Client: The target is the ribonuclease P protein component from Planctomycetia, the protein part of an enzyme that trims precursor transfer RNAs. The starting design is an 88-residue minibinder.
Target sequence: MSSESEPRPPATFRPWEHLKSPKQFEAIYAAKRSASDGVLIVYAARNDLPHLRIGLSVSRRVGNAVKRNRIKRLFREAFRLSKSELPPGLDLILIPRAGKTLELEQIRASLVKLVSQLRRRVLRSETPS
Starting design: QKELEITEEEARKIIEKVNKDPKKLEKIAKKLAKKYGDFEEFVGAQILIAAKKLLKRKDTPEIRKLIKTAKEYLKEYFDGYYDEEDEQ

Co-folded model of the target and the binder:
Amino acid sequence: MSSESEPRPPATFRPWEHLKSPKQFEAIYAAKRSASDGVLIVYAARNDLPHLRIGLSVSRRVGNAVKRNRIKRLFREAFRLSKSELPPGLDLILIPRAGKTLELEQIRASLVKLVSQLRRRVLRSETPS
Amino acid sequence: QKELEITEEEARKIIEKVNKDPKKLEKIAKKLAKKYGDFEEFVGAQILIAAKKLLKRKDTPEIRKLIKTAKEYLKEYFDGYYDEEDEQ
Repeated sequence: MSSESEPRPPATFRPWEHLKSPKQFEAIYAAKRSASDGVLIVYAARNDLPHLRIGLSVSRRVGNAVKRNRIKRLFREAFRLSKSELPPGLDLILIPRAGKTLELEQIRASLVKLVSQLRRRVLRSETPS
Repeated sequence: QKELEITEEEARKIIEKVNKDPKKLEKIAKKLAKKYGDFEEFVGAQILIAAKKLLKRKDTPEIRKLIKTAKEYLKEYFDGYYDEEDEQ
């Protein structure tokens, strides 16, 4: 198998990796599966795709529009840098926690940890008992 | 284990309160979020989901009004804004 057939730029965020509609967010929230730490909350639902889709939900409590946009950029960058470590097949809502200044490495580490926890829970509910 | 479930009875109470004062939706979402250890955006989404279930059973103006209020409440939290993709 040649790497030429699969050369992907690392750290890209493709259009099909975005949640784009309110109905997609509602479906994820309806699954009621979440994990969190001091950095972010992640809600997850299984999708039937060979990749992830993510959306951001950034509360007014995080700050004004400038601050919220900075946080959105950090989370998108963290996703781009981490997606090779993340399992495919999940729709994710990422919710930054309010608090002190967040750094890229903190966000990336939490994202990988929480998504791994959620994947195990999603797979367990699909596994025959 | 401990997860938020909005019963039909709770949804009817929310309809009554929020339709009288739409600003109460945020207060109710904050209160429930604190009680269950959830986030107010998630609670707002659960209220919307519950209202849509009630609407399917019986379509009333009061339920439609709550749905509209809940969609407006959620608009500011979602990347890509609810309005742009809400009605397609």
How does it sit on the target?

Consultant: Not in any way we can rely on. The model returns no trustworthy placement, so for now the parent sequence has no contacts to reason from, only chemistry: the target is rich in arginine and lysine, and the binder carries many acids. Structures and binding changes alike come from a prediction model and its score for the interface; nothing here is measured at the bench.

Client: Take K52Y, in the binder's third helix. What happens when that lysine becomes a tyrosine?

Consultant: Lys52 has no dependable contact in the parent sequence. The mutation is predicted to weaken binding, so the parent sequence stays. Tyr52 has no reliable placement either. A positive charge is traded for an aromatic ring, but the contacts don't explain the loss.

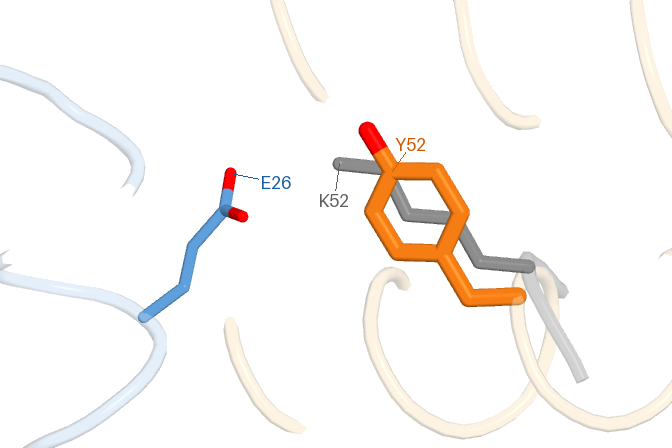
Close-up of K52Y, with the old side chain gray, the new one orange and the target's Glu26 blue. Only one of the repeated predictions is pictured each time, with dashes for its possible hydrogen bonds; only those that persist from model to model count as bonds in the text.

Client: Next is E85Q, in the loop after the last helix.

Consultant: Glu85 starts with no contact we can trust. Removing its charge is predicted to be neutral, and the parent sequence is kept. Gln85 has no settled position, which leaves the result without a structural explanation.

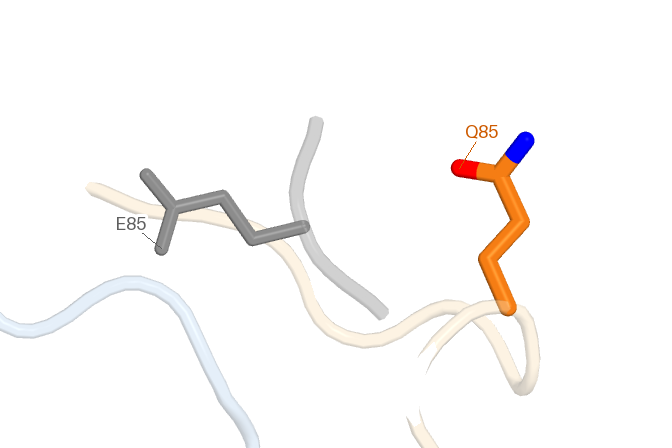
Close-up of E85Q, with no target residue near enough to be drawn.

Client: What about three mutations in that same loop: Y82F, E85K and D86N?

Consultant: None of the three old residues has a placed contact. Together the changes are computed to make no real difference, and the parent sequence carries on. Phe82 does rest against the target's His18, while Lys85 and Asn86 hold nothing steadily. One aromatic contact at the edge may simply be too little to matter.

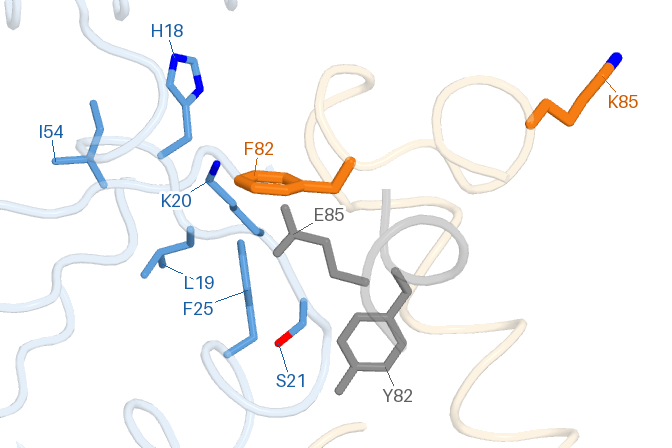
Close-up of Y82F and E85K near the target's His18, Leu19, Lys20, Ser21, Phe25 and Ile54.

Client: Now I49L in helix 3, paired with Y82M in the loop.

Consultant: Ile49 and Tyr82 are both unplaced beforehand. This variant is predicted to be neutral, so neither mutation is kept. Leu49 and Met82 remain unplaced too. Both swaps keep a sizeable nonpolar side chain, which may be why little changes.

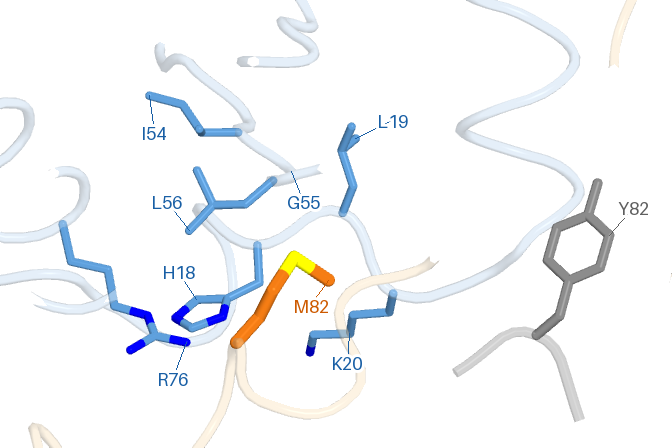
Close-up of Y82M near the target's His18, Leu19, Lys20, Ile54, Gly55, Leu56 and Arg76.

Client: E40D shortens an acid at the start of helix 3, and D79G removes one from the loop after helix 4. Together?

Consultant: The parent sequence shows no firm contact for Glu40 or Asp79. Binding is predicted to stay level, and the parent sequence is unchanged. Asp40 forms a salt bridge with the target's Arg61; Gly79 has no lasting contact. Position 40 keeps its negative charge, which suits an arginine, though that brings no predicted gain.

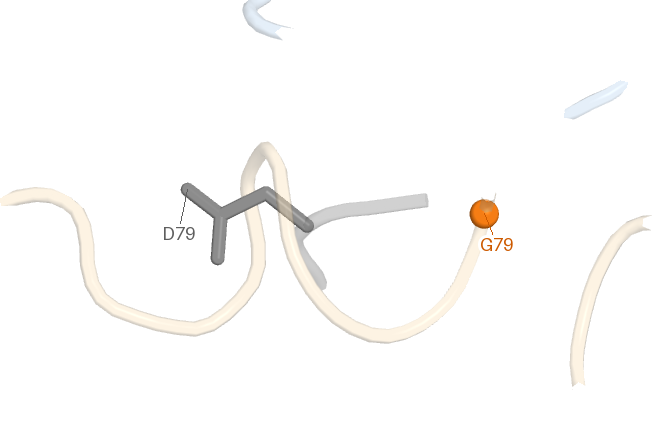
Close-up of D79G, with no target residue near enough to be drawn.

Client: Does D86E, which only lengthens an acid in the final loop, change anything?

Consultant: Asp86 has no defined partner to begin with. The mutation is computed to be neutral and is not carried forward. Glu86 does pair with the target's Arg73 in a salt bridge. Perhaps a single charge pair out in a loop adds little.

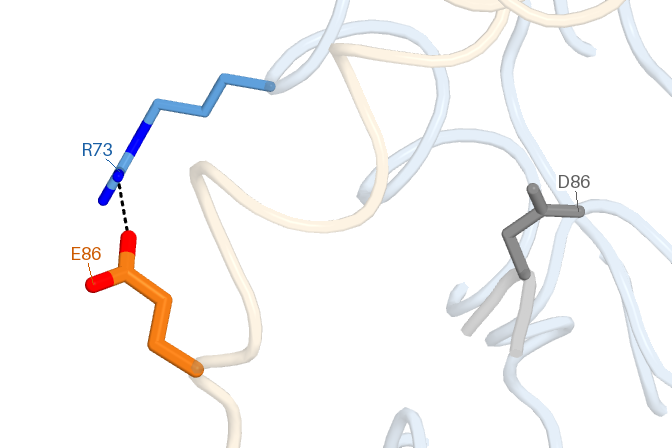
Close-up of D86E beside the target's Arg73.

Client: Three mutations along helix 3, then: F42V, Q46Y and I49W.

Consultant: No contact is assigned with confidence to Phe42, Gln46 or Ile49. The combination is predicted to be deleterious, and the parent sequence stands. The new residues are no better placed. One side chain shrinks and two grow, so a poorer fit is plausible, but nothing shows which change is to blame.

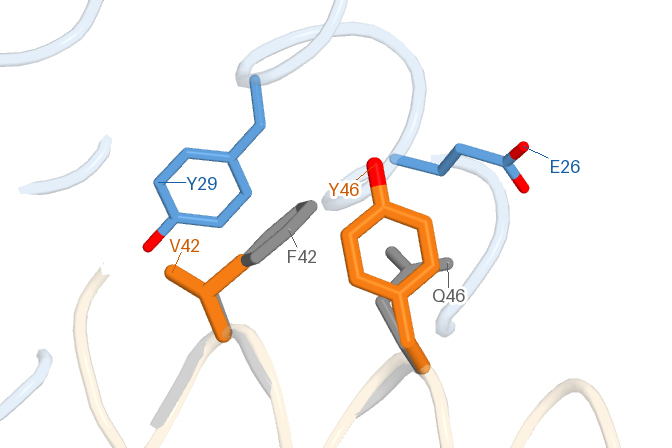
Close-up of F42V and Q46Y near the target's Glu26 and Tyr29.

Client: And E5Y, in the loop near the binder's start?

Consultant: Glu5 has no dependable contact beforehand. Tyrosine here is predicted to weaken binding, so Glu5 stays. Tyr5 is unplaced as well. Losing a negative charge that could suit this basic target is a possible reason, not one the contacts can confirm.

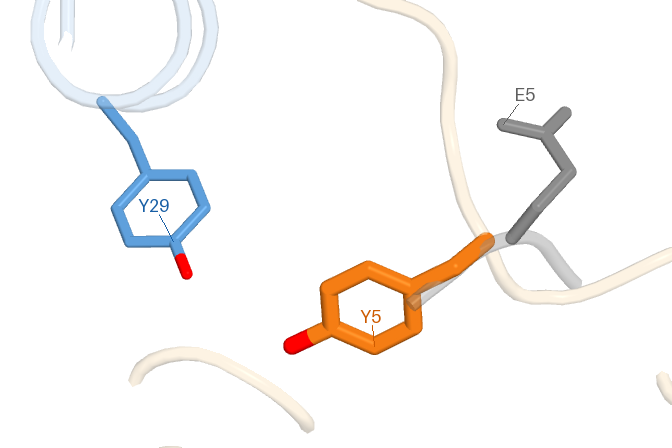
Close-up of E5Y near the target's Tyr29.

Client: K30D reverses a charge in helix 2, and D38N removes one in the loop before helix 3. How do they fare?

Consultant: Lys30 and Asp38 have no reliable contacts in the parent sequence. As a pair, the mutations are predicted to strengthen binding, and both now join the parent sequence. Asp30 forms a salt bridge with the target's Arg61, and Asn38 grazes the target's Tyr43. An acid facing an arginine likely suits the site better than a lysine would, but the two effects are not separated.

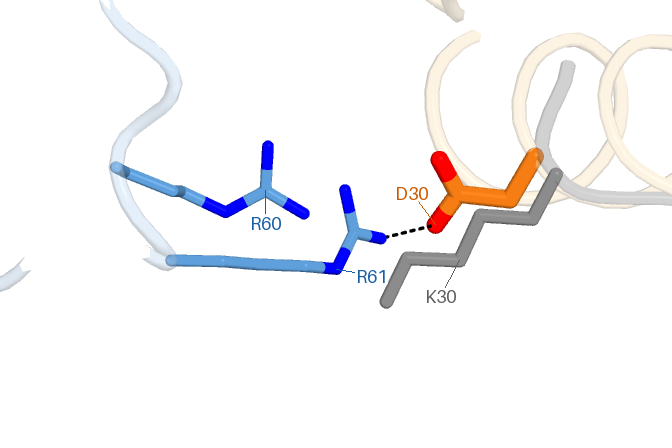
Close-up of K30D beside the target's Arg60 and Arg61.

Client: On that updated parent sequence, what do E41Q in helix 3 with P61K and Y77F in helix 4 do?

Consultant: There are contacts to compare now. Glu41 hydrogen-bonds to the target's Tyr29 and Ser57 and packs against Tyr29. Pro61 touches nothing steadily, while Tyr77 packs on the target's Ser59 and hydrogen-bonds to Arg60. This variant is predicted to weaken binding, so all three old residues remain. The new ones have no trustworthy placement. Phenylalanine lacks the hydroxyl tyrosine offers a polar partner, which may contribute, but the blame can't be divided.

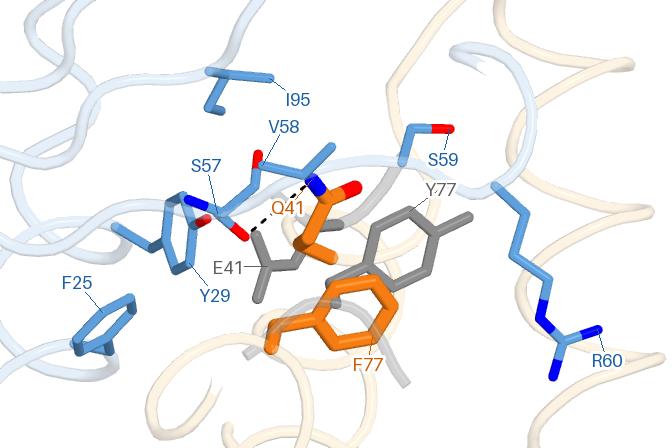
Close-up of Y77F and E41Q near the target's Phe25, Tyr29, Ser57, Val58, Ser59, Arg60 and Ile95.

Client: E3R near the binder's start, combined with D86E?

Consultant: Glu3 packs on the target's Lys32 and forms a salt bridge with it; Asp86 has no steady contact. The pair is computed to be unfavorable, and the parent sequence stays. Neither new residue is placed with confidence. Arginine would set like charges against each other at Lys32, a likely cause, especially as D86E alone is neutral on the earlier parent sequence.

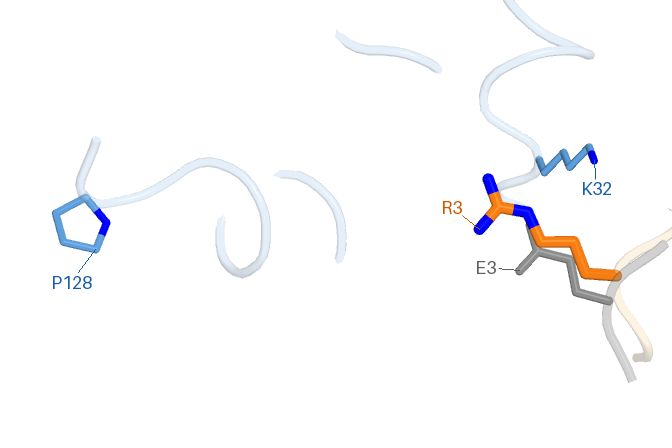
Close-up of E3R near the target's Lys32 and Pro128.

Client: What if the acid at position 30 becomes neutral and two loop tyrosines become isoleucine: D30N, Y81I and Y82I?

Consultant: Asp30 holds its salt bridge with the target's Arg61. Tyr81 lightly meets the target's Leu19, Ser21 and Arg76, and Tyr82 does the same with Lys20, Ser21 and Pro22. Overall, the variant is predicted to be neutral, and none of it is kept. The pose shifts: Asn30 only brushes Arg61, Ile81 packs on Lys20 and Ile82 on Arg76. The binder's Phe78 gains packing on Ser21 and Pro22, and its Leu48 on the target's Glu26, while Lys52 loses its packing there. New nonpolar contacts may offset the lost charge pair.

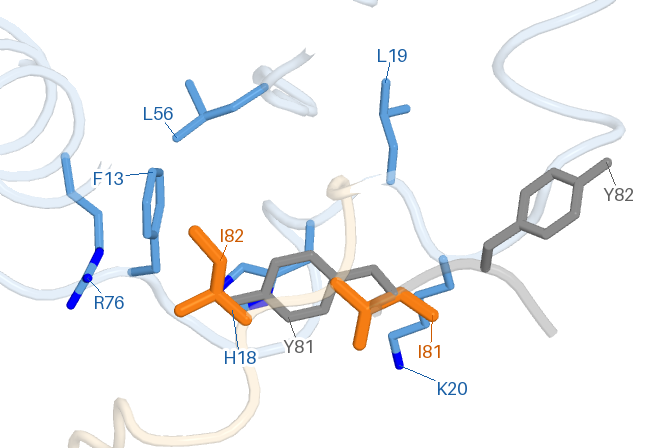
Close-up of Y82I and Y81I near the target's Phe13, His18, Leu19, Lys20, Leu56 and Arg76.

Client: Now F39P just before helix 3, E76Q in helix 4 and E87D in the tail.

Consultant: Phe39 packs on the target's Ser59 and Ile95, whereas Glu76 and Glu87 have no steady contact. Together, these mutations are predicted to strengthen binding by a large margin, and all three enter the parent sequence. Pro39 packs on the target's Ile41, Tyr43 and Ile95, Gln76 hydrogen-bonds to Arg60, and Asp87 still touches nothing steadily. Around them, Glu41 trades its Tyr29 contacts for packing on Ser57. A compact nonpolar residue seems to suit the patch at position 39, though the gain belongs to the set.

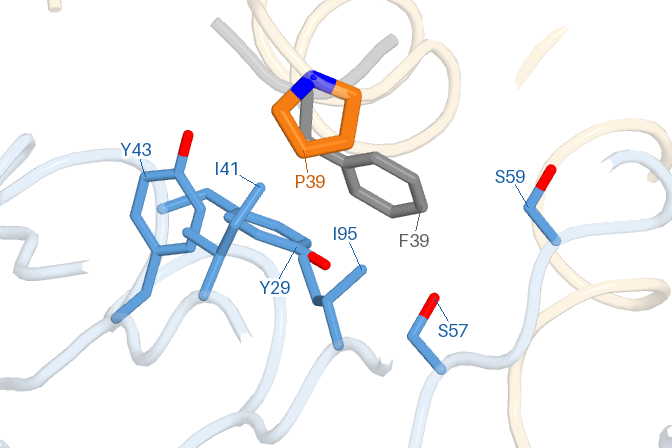
Close-up of F39P near the target's Tyr29, Ile41, Tyr43, Ser57, Ser59 and Ile95.

Client: From there, E26D in helix 2 with E40Y and L48F in helix 3?

Consultant: The binder's Glu26 just reaches the target's Arg60. Glu40 hydrogen-bonds to Ser59 and forms a salt bridge with Arg61, and Leu48 packs on the target's Glu26. The combination is predicted to weaken binding severely, so the parent sequence is retained. Asp26 picks up a salt bridge with Arg61, Tyr40 keeps the Ser59 hydrogen bond and packs on Ser59 and Arg61, and Phe48 packs where Leu48 did. Position 40 does lose its charge pairing, a plausible part of so large a drop, but the three are not separated.

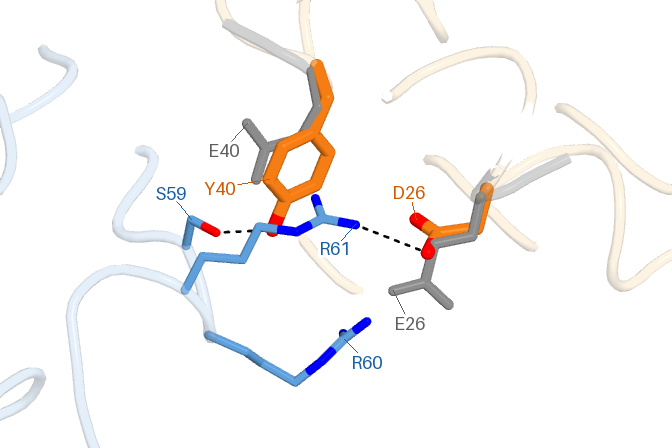
Close-up of E40Y and E26D near the target's Ser59, Arg60 and Arg61.

Client: E41Q returns, this time alone.

Consultant: Glu41 now hydrogen-bonds to the target's Ser57 and packs on Ser57 and Ile95. By itself the mutation is predicted to be beneficial, and Gln41 joins the parent sequence. Its side chain hydrogen-bonds to both the backbone and the side chain of Ser57 and still packs on Ile95, though Asp30 loses its salt bridge with Arg61. An uncharged polar side chain probably fits a serine well. The earlier trio containing E41Q fared poorly on a different parent sequence, so its harm need not come from this mutation.

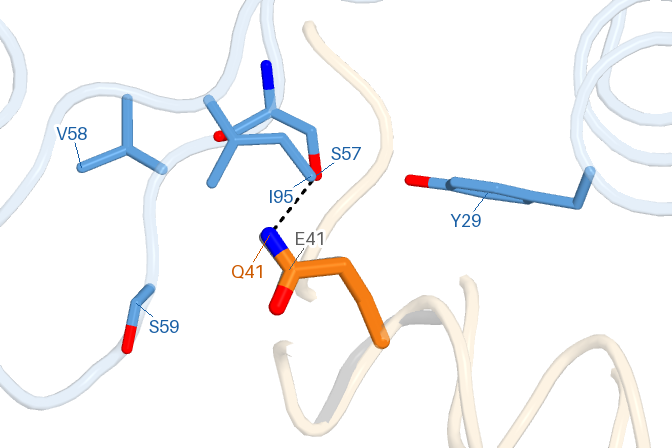
Close-up of E41Q near the target's Tyr29, Ser57, Val58, Ser59 and Ile95.

Client: I63V in helix 4, with D87E restoring the longer tail acid?

Consultant: Neither Ile63 nor Asp87 has a steady target contact. Binding is predicted to hold level, and the parent sequence keeps both. Val63 and Glu87 make no steady contact either, though the binder's Tyr81 gains packing on the target's Leu56. Such mild swaps away from the target would be expected to do little.

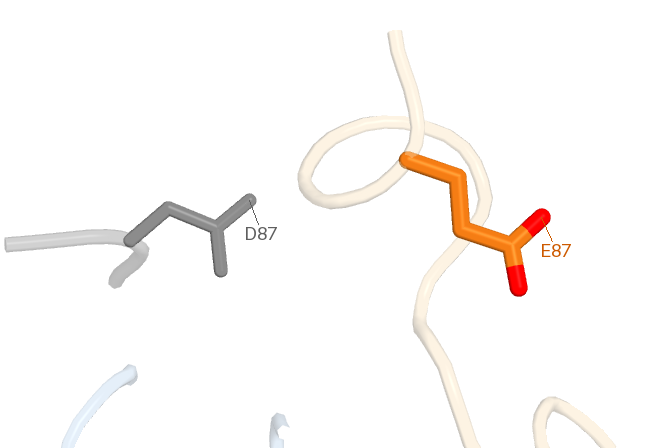
Close-up of D87E, with no target residue near enough to be drawn.

Client: And a charge reversal at that tail position, D87K?

Consultant: Asp87 still has no lasting partner. The reversal is computed to be neutral, and Asp87 remains. Lys87 finds no steady contact, which fits a position too far out for its charge to count.

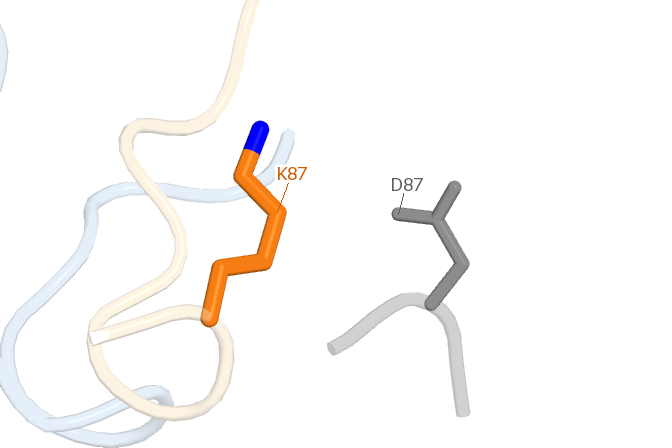
Close-up of D87K, with no target residue near enough to be drawn.

Client: Last, F42Y in helix 3.

Consultant: Phe42 packs on the target's Tyr29 and Tyr43. Adding a hydroxyl is predicted to leave binding unchanged, so Phe42 stays. Tyr42 packs on the same two residues, and keeping the aromatic ring probably explains the tie.

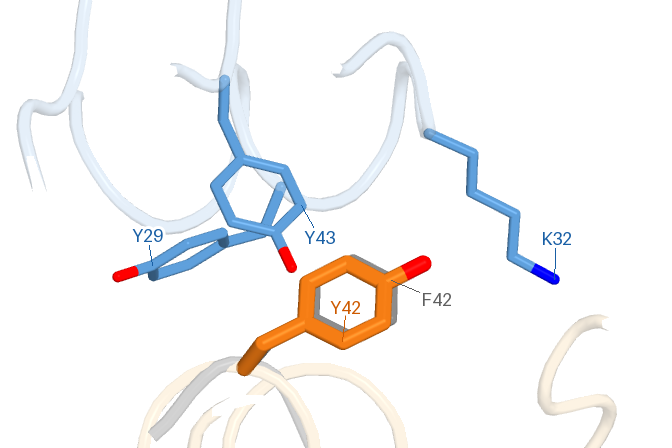
Close-up of F42Y near the target's Tyr29, Lys32 and Tyr43.

Client: Which sequence comes out best overall?

Consultant: The parent sequence after E41Q, which carries K30D, D38N, F39P, E76Q, E87D and E41Q. It is predicted to bind far better than the starting design, and its modelled pose is confident.
Final design: QKELEITEEEARKIIEKVNKDPKKLEKIADKLAKKYGNPEQFVGAQILIAAKKLLKRKDTPEIRKLIKTAKEYLKQYFDGYYDEEDDQ

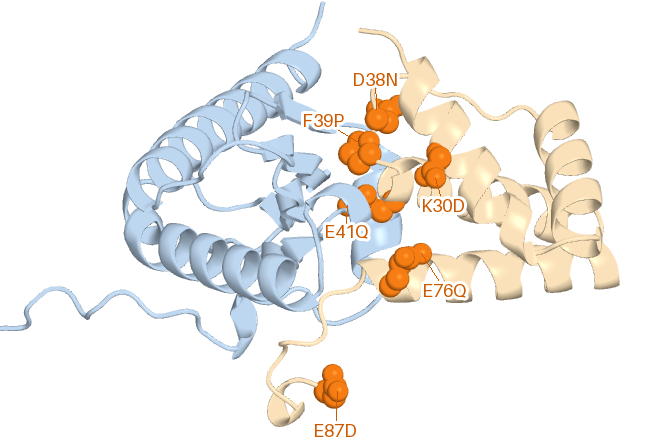
The whole final complex, with the target pale blue, the binder pale orange and the changed side chains as orange spheres.

Client: So what does this target want from a binder?

Consultant: The predictions favor acids facing its basic residues. In the final model, Glu3 and Glu5 pair with the target's Lys32, and the binder's Glu26, Asp30 and Glu40 pair with Arg60. Replacing Glu5 with tyrosine is unfavorable, as is the pair containing E3R. Position 40 tolerates aspartate, while tyrosine there appears only in a badly weakened trio. The case for Asp30 is softer, since D30N sits in a neutral set.

The middle of helix 3 favors a nonpolar face. Phe42 packs on Tyr29 and Tyr43, and tyrosine serves equally well; Ile49 packs on Ala30. Just before the helix, Pro39 covers Ile41, Tyr43 and Ile95. Gln41 suits Ser57, the clearest single gain. Lys52 pairs with the target's Glu26, and tyrosine is a poor substitute.

At the end of helix 4, Tyr77 hydrogen-bonds to Arg60, so its hydroxyl looks worth keeping, though Y77F is never tested alone. Phe78 packs on Lys20, Ser21, Pro22 and Phe25. The tail at 85 to 87 is forgiving and offers little to gain. What the predictions advise against is placing positive charge by Lys32, or giving up acids near the arginines for aromatic bulk.